# Side chains at the interface of a minibinder and an acetyltransferase

The target was an acetyltransferase from Bacteroidota.

Target sequence: MWAKHTIKIGRDFYIGRDSQIESDCIIGDFVIFGNKVAVVGRYDHHYQQVGVPIRHAMEIRDQDYNWKGVESGPTMIGDDVWVGYGSIIMSGVHIGNGAIIAAGSLVVKDVEPYAIYGGVPAKKLKDRFSTLEDQVEHARILSERDGRKIVKKQKEH

Starting minibinder sequence: LSEDDLELVNVEIVIDKEDLDYAKEMVKYLFGGRPVLSVEILDVEEEDDDYIVVTFNALRVKSLR

Predicted starting complex, target first:
């Protein structure tokens, strides 16, 4: 039997209490989920089977799951992302490196890197850094720390 | 509980080498309050000097609506 549902997580991931990953997900390095964050599947239950109530419909984890015209890839979360308390991320979105999702947000579309998104549905509120120079320097420094737990200043300084 | 109520989730996570003893417990935090019946470590590989990649199968109760 093939495992059809996978979760891949990079280095130094923190996940708060009562958070859950319910859909295929690839998460990068240095990511924080606050409490009560959920990654949920858009298509977990087939909802277009005529004459079949949702409770009895095909489920995405069934081996014979087949939904014509519906495509869903994994949720992709980059490096250095903060997903705020109580946020919900719908399956198949791509959250760019360095993004911040404000508390209580519903993310239904891709999120730009180094941007702060918020709301229901989430929309861009502003850039994470006040200058492009800081963003570029931030990204450069993080790329130099590949493979090490000591990314925080306390240990190296 | 029957086999139809269960699902298998493959989890691959990069963790600090020092955390290997806690690896099975860490998986529980990925699923909120959903019951997890078993966690099996399938593989442990070195990533670098400080990190390992641990691969699990977690057997959990399906989400019911």
């Amino acid at each position: 039997m093939w495992a059809k549902h996978t979760i891949k997580i990079g280095r130094d991931f923190y996940i708060g209490r009562d958070s859950q990953i319910e859909s295929d997900c690839i998460i990068g390095d240095f990511v924080i989920f606050g409490n009560k964050v959920a990654v949920v599947g858009r298509y977990d239950h087939h909802y277009q089977q005529v004459g079949v109530p949702i409770r009895h419909a095909m489920e995405i984890r069934d081996q014979d799951y087949n939904w014509k015209g519906v495509e869903s890839g994994p949720t992709m979360i980059g490096d250095d992302v903060w997903v705020g308390y109580g946020s919900i991320i719908m399956s198949g979105v791509h959250i760019g490196n360095g993004a911040i999702i404000a508390a209580g947000s519903l993310v239904v579309k891709d999120v730009e890197p180094y941007a702060i998104y918020g709301g229901v549905p989430a929309k861009k509120l502003k850039d994470r850094f006040s200058t492009l120079e800081d963003q570029v320097e931030h990204a450069r420094i993080l790329s130099e720390r590949d493979g090490r737990k000591i990314v925080k200043k306390q240990k190296e300084h | 509980l029957s086999e139809d109520d269960l699902e298998l989730v493959n989890v691959e996570i990069v963790i600090d080498k020092e955390d290997l003893d806690y690896a099975k417990e860490m998986v529980k935090y990925l699923f909120g309050g959903r019951p997890v019946l078993s966690v099996e470590i399938l593989d442990v590989e070195e990533e670098d000097d400080d990190y390992i990649v641990v691969t699990f199968n977690a057997l959990r109760v399906k989400s019911l609506r």

Every structure and binding effect described here was computed, not measured.

## The helix, its loop and the neighbouring strands

The first design swapped Leu30 to Met in the binder's helix, and computed binding stayed level with the starting sequence, which remained the reference. Leucine had nestled against the target's Ile9, Phe13 and Ile15. Methionine gave up that packing but kept the backbone hydrogen bond to target Ile21. The binder's Met26 moved against Phe13 and Ile15, perhaps making up the difference.

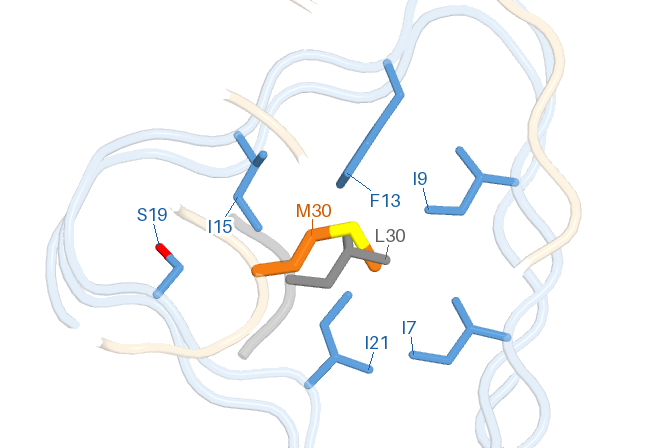
Leu30 to Met, with the old side chain in gray, the new one in orange and target residues, including Ile9, Phe13 and Ile15, in blue. These views use one predicted model apiece and draw its polar contacts as dashes; the text follows the consensus of the predictions, so the two can differ.

Gly32 to Tyr and Asp48 to Ser, made together, were predicted to bind worse. In the loop after the helix, tyrosine leaned on the target's Asp18 but lost glycine's backbone hydrogen bond to Ser19. On the second strand, serine could not replace aspartate's salt bridge to target Arg11. Either loss could have been responsible.

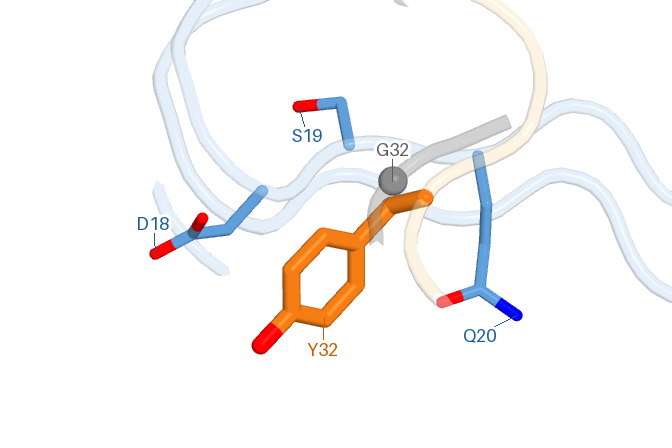
Gly32 to Tyr beside the target's Asp18, Ser19 and Gln20.

Swapping Tyr51 to Phe on the third strand left the modelled interaction much as it was. Both rings lay against the target's Arg11, suggesting that the tyrosine hydroxyl added little in this setting.

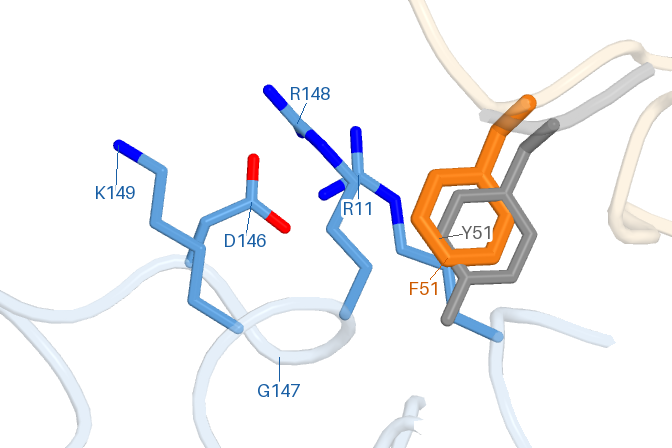
Tyr51 to Phe near the target's Arg11, Arg148 and Lys149.

Asp16 to Ser, on the first strand, was not expected to change affinity appreciably. A salt bridge to the target's Lys149 disappeared, and serine found no lasting partner. Charge pairs open to water often contribute little, which may have been the case here.

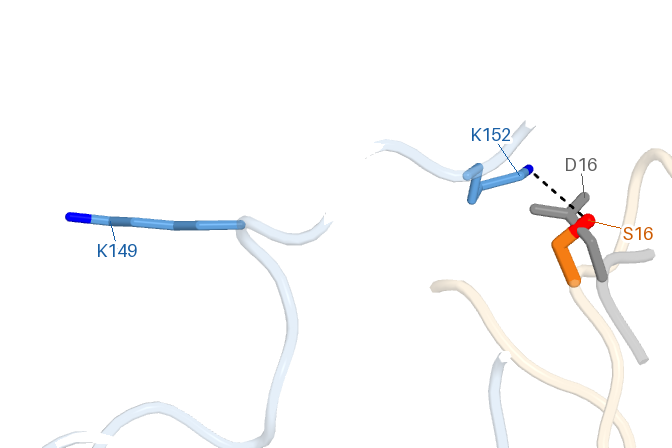
Asp16 to Ser with the target's Lys149 and Lys152.

With Gly32 to Thr and Ser63 to His, computed binding went down. Threonine touched the target's Asp18 and hydrogen-bonded to the backbone of Ser19, but the original bond between the two backbones was gone. In the binder's tail, histidine lost serine's faint contact with target Glu22. Glycine's unusual backbone freedom may suit its loop, although the accompanying swap prevented a firm assignment.

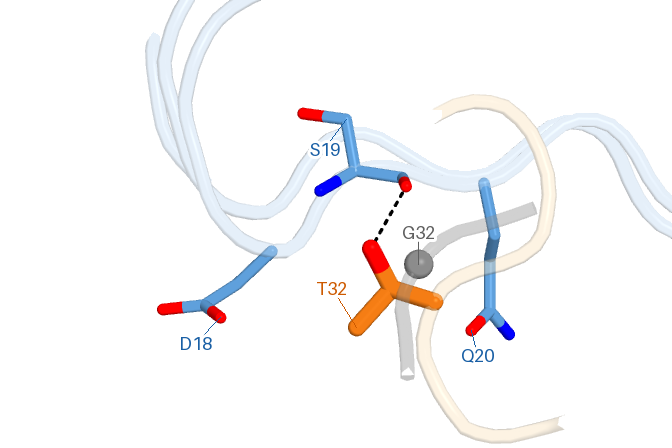
Gly32 to Thr beside the target's Asp18, Ser19 and Gln20.

A design carrying Tyr29 to Val was predicted to bind about as well as the reference. Either side chain only grazed the target's Ile15 and Ser19 from the helix, so the large ring apparently had little to offer.

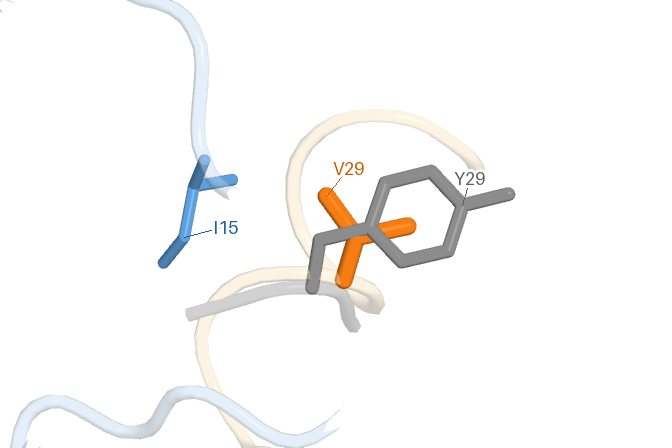
Tyr29 to Val next to the target's Ile15.

## The tail and the paired strands

Leu64 to Val made no real difference to computed binding. Leucine had no consistent partner from its place in the tail, and valine merely brushed the target's His45.

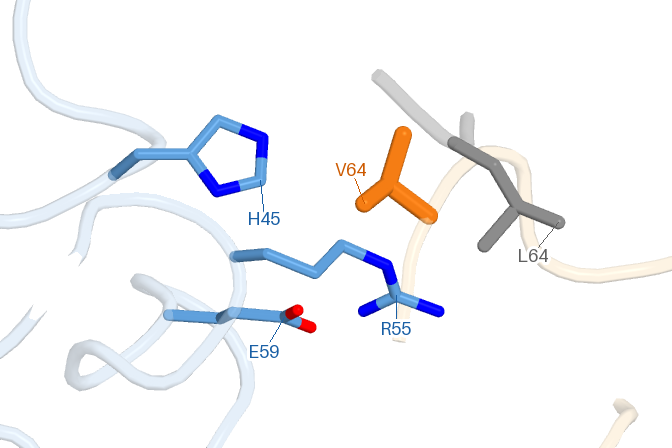
Leu64 to Val near the target's His45, Arg55 and Glu59.

On swapping Glu12 to Lys, the modelled interaction got weaker. This first-strand residue paired with the target's Ile7 and Ile9 through backbone hydrogen bonds, and lysine preserved them. The binder's Asp50 even gained a salt bridge to target Lys149, so the contacts did not explain the decline. One possibility is that a positive charge sat poorly beside the target's Lys8.

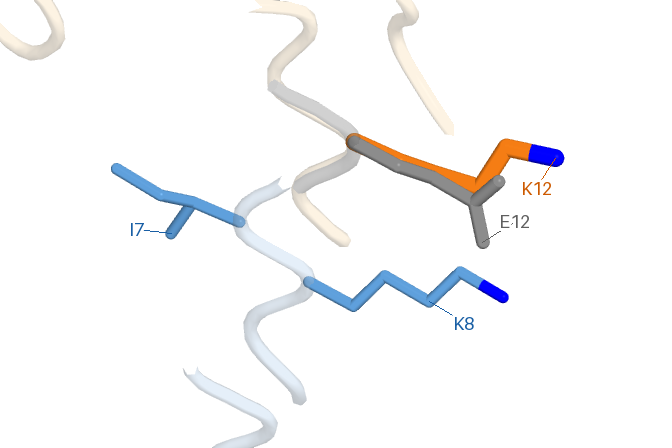
Glu12 to Lys alongside the target's Ile7 and Lys8.

Glu12 to Ser left predicted affinity essentially unchanged. The same backbone bonds to the target's Ile7 and Ile9 held. Since glutamate's negative charge could go without cost, the trouble with lysine probably lay in what it introduced.

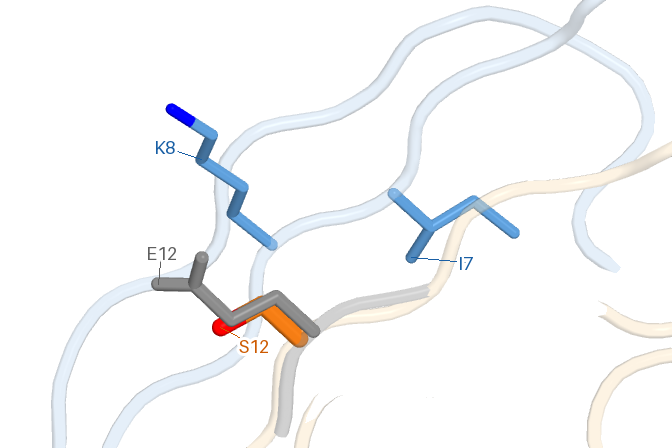
Glu12 to Ser alongside the target's Ile7 and Lys8.

At the tip of the tail, Arg65 to Gln was expected to enhance affinity, and this design became the reference. Arginine had made only glancing contact with the target's Arg55, another positive residue, whereas glutamine settled against target Glu22. The binder's Leu64 now rested on target His45, its Tyr51 met target Asp12, and its Arg60 hydrogen-bonded to target His5. Removing the charge may have let the tail lie closer to the surface.

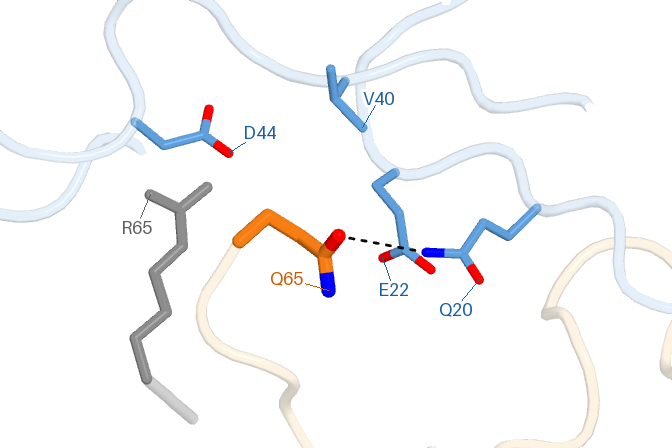
Arg65 to Gln, with the old binder laid onto the new pose, near the target's Glu22, Val40 and Asp44.

Arg60 to Lys, on the third strand, sent computed binding up and was carried forward with Gln65. Lysine kept the salt bridge to the target's Glu22 but dropped the hydrogen bond to His5. Elsewhere, the binder's Glu7, Leu8 and Leu59 gained packing against the target's Arg61, Ala3 and Met1, respectively, while binder Val11 left target Ile7 and binder Arg34 lost its bridge to Glu22. The smaller charged group may have allowed a better overall fit.

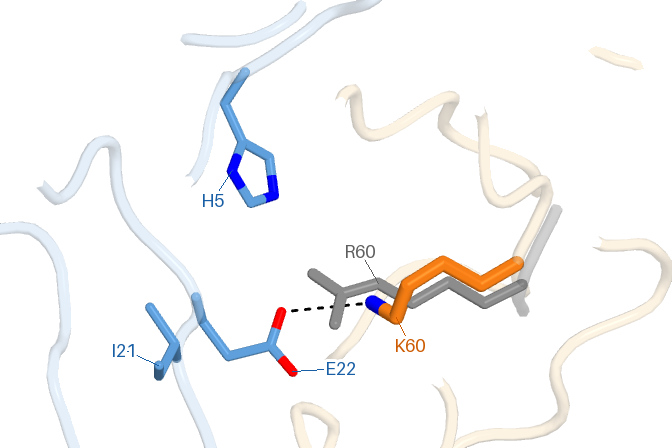
Arg60 to Lys among the target's His5, Ile21 and Glu22.

## The first strand and the surrounding loops

Combining Asn10 to Ile with Phe31 to Thr was expected to hurt. Isoleucine retained the first strand's backbone bonds to the target's His5 and Ile7 and added contact with Ala3 and Thr6. In the loop, threonine lost phenylalanine's hydrophobic contact with target Ile7 and only skimmed Glu22. The binder also lost the links from its Gly32 to target Ser19 and from its Glu7 to target Arg61. The missing ring was a plausible cause, though this pair could not establish it.

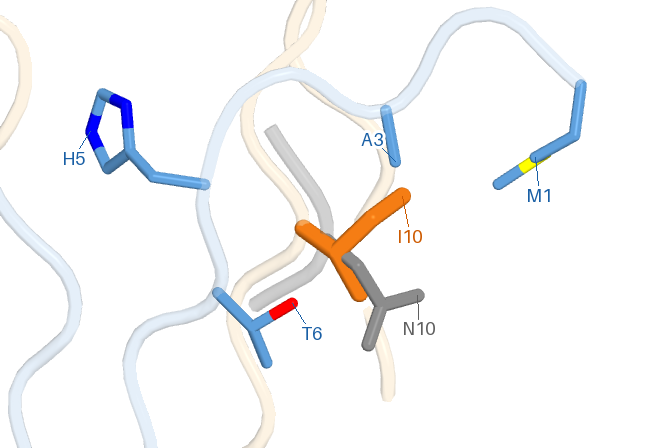
Asn10 to Ile with the target's Met1, Ala3, His5 and Thr6.

The modelled interaction held steady after Glu18 to Asn. Neither residue at this helix position kept up any contact with the target.

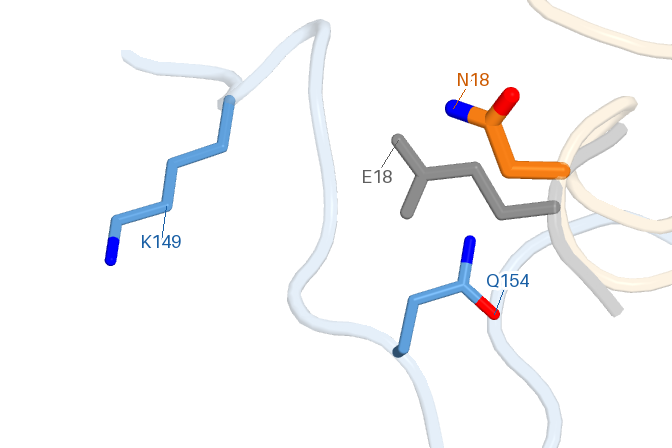
Glu18 to Asn with the target's Lys149 and Gln154.

The next design joined Leu8 to Trp with Gln65 to Arg and was predicted to bind worse. Leucine had fitted against the target's Met1, Trp2 and Ala3 while bonding to the backbone of Lys4. Tryptophan, perhaps too bulky, lost all of this and scarcely reached target His5. Arginine gave up glutamine's contacts with target Glu22 and Val40 and sat near the like charge of Arg55. That agreed with the earlier comparison at position 65, leaving tryptophan's own share uncertain.

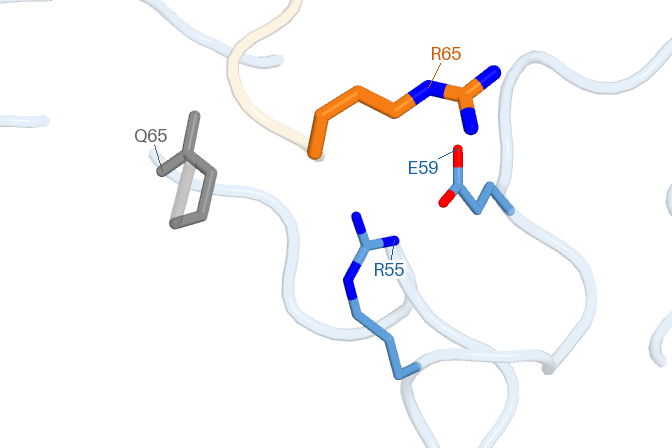
Gln65 to Arg, with the old binder laid onto the new pose, near the target's Arg55 and Glu59.

Glu12 to Ile together with Asn57 to Tyr left computed binding about where it was. Isoleucine maintained the backbone pairing and added side-chain contact with the target's Lys8. On the third strand, tyrosine stayed at the fringe of target Ala3, as asparagine had. Packing gained elsewhere may have balanced losses such as the salt bridge from binder Glu7 to target Arg61.

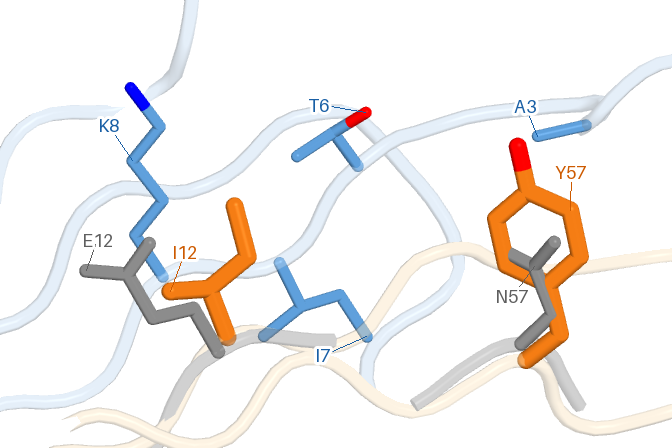
Glu12 to Ile and Asn57 to Tyr along the target's Ala3, Thr6, Ile7 and Lys8.

In the tail, Ser63 to Lys was expected to reduce affinity. Serine had lightly touched the target's Gln20 and Glu22, while lysine pressed against Glu22 and formed a salt bridge with Asp44. Farther away, however, binder Leu8 lost its backbone bond to target Lys4, and binder Leu59 and Glu7 lost packing against target Met1 and Arg61. The local gain seems to have come at the expense of the wider fit.

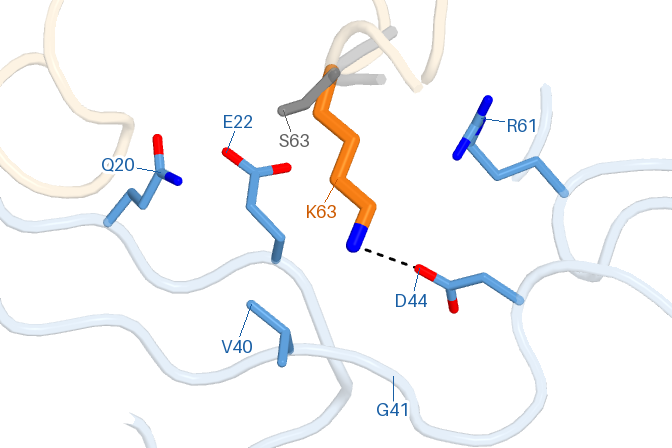
Ser63 to Lys among target residues including Gln20, Glu22 and Asp44.

With Phe31 to Arg alone, the modelled interaction got far weaker. The ring's contact with the target's Ile7 vanished, and arginine made only a marginal approach to Glu22. The whole binder shifted, and its Leu8 came away from target Met1, Ala3 and Lys4. Like the earlier threonine design, this suggested that a polar side chain could not stand in for phenylalanine against the nonpolar Ile7.

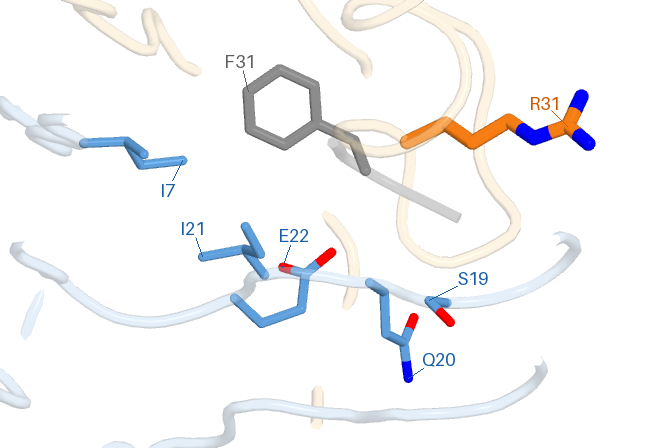
Phe31 to Arg near target residues including Ile7, Ile21 and Glu22.

## Around the target's Arg11 and Asp12

Asp16 to Arg paired with Tyr29 to Ser was predicted to bind better, and both swaps entered the reference. Aspartate had by then been bridging to the target's Arg148, and arginine instead formed a salt bridge with target Asp12, just beyond the paired strands. Serine, like tyrosine, hardly met target Ile15 and Ser19. The new charge pair was the likelier contributor, given the neutral result for valine at position 29, but neither swap was tested alone.

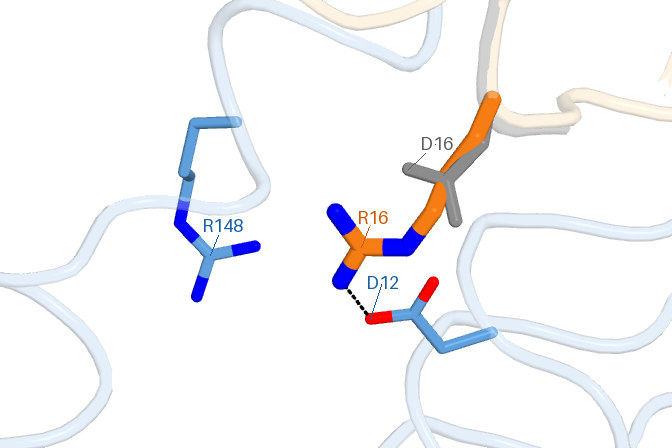
Asp16 to Arg with the target's Asp12 and Arg148.

Glu47 to Asn, on the second strand, was expected neither to help nor to hurt, and it was not kept. A slight contact with the target's Val151 gave way to a hydrogen bond with Arg11, which may have offered little over bonding to water.

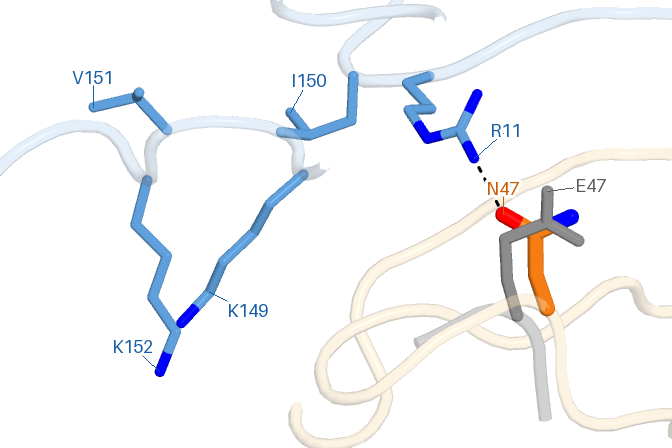
Glu47 to Asn near target residues including Arg11 and Val151.

## The interface as a whole

The best design of the series carried Asp16 to Arg, Tyr29 to Ser, Arg60 to Lys and Arg65 to Gln. It was predicted to bind far better than the start, and its interface was modelled with confidence.

Its sequence: LSEDDLELVNVEIVIRKEDLDYAKEMVKSLFGGRPVLSVEILDVEEEDDDYIVVTFNALKVKSLQ

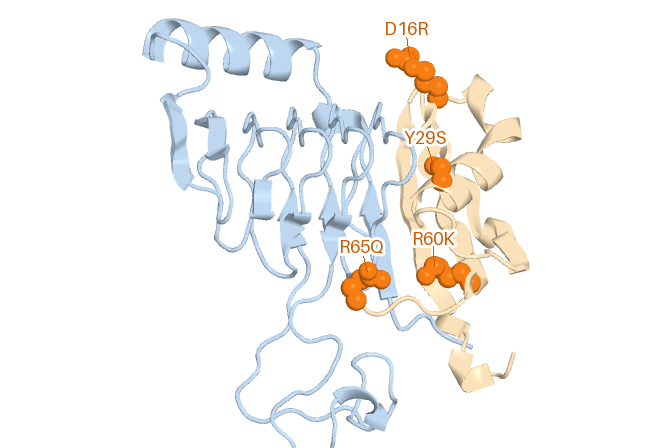
The whole final complex, with the target in pale blue, the binder in pale orange and side chains that differ from the start as orange spheres.

The predictions favored a binder whose first strand paired with the target's N-terminal stretch, through the backbones of binder residues 8, 10, 12 and 14. Nonpolar side chains accompanied that pairing: binder Leu8 lay on the target's first residues, while binder Val9, Val11, Ile13, Leu30 and Phe31 covered the patch around target Ile7 and Ile9. The evidence was strongest for keeping a large hydrophobic residue at binder position 31. Position 30 accepted methionine, and the case for Leu8 and Gly32 rested on paired swaps.

Around that core, the models favored lysine over arginine at binder position 60, facing target Glu22, and neutral glutamine over arginine at 65. Arginine at 16, facing target Asp12, was probably useful too. Binder positions 18, 29 and 47 tolerated the swaps tried, and position 12 accepted acidic or neutral side chains.

Positive charge needed careful placement, since lysine at binder position 12 or 63 and arginine at 31 each lowered computed binding. Overall, the predictions favored adding a salt bridge only where the strand pairing and the hydrophobic core stayed in place.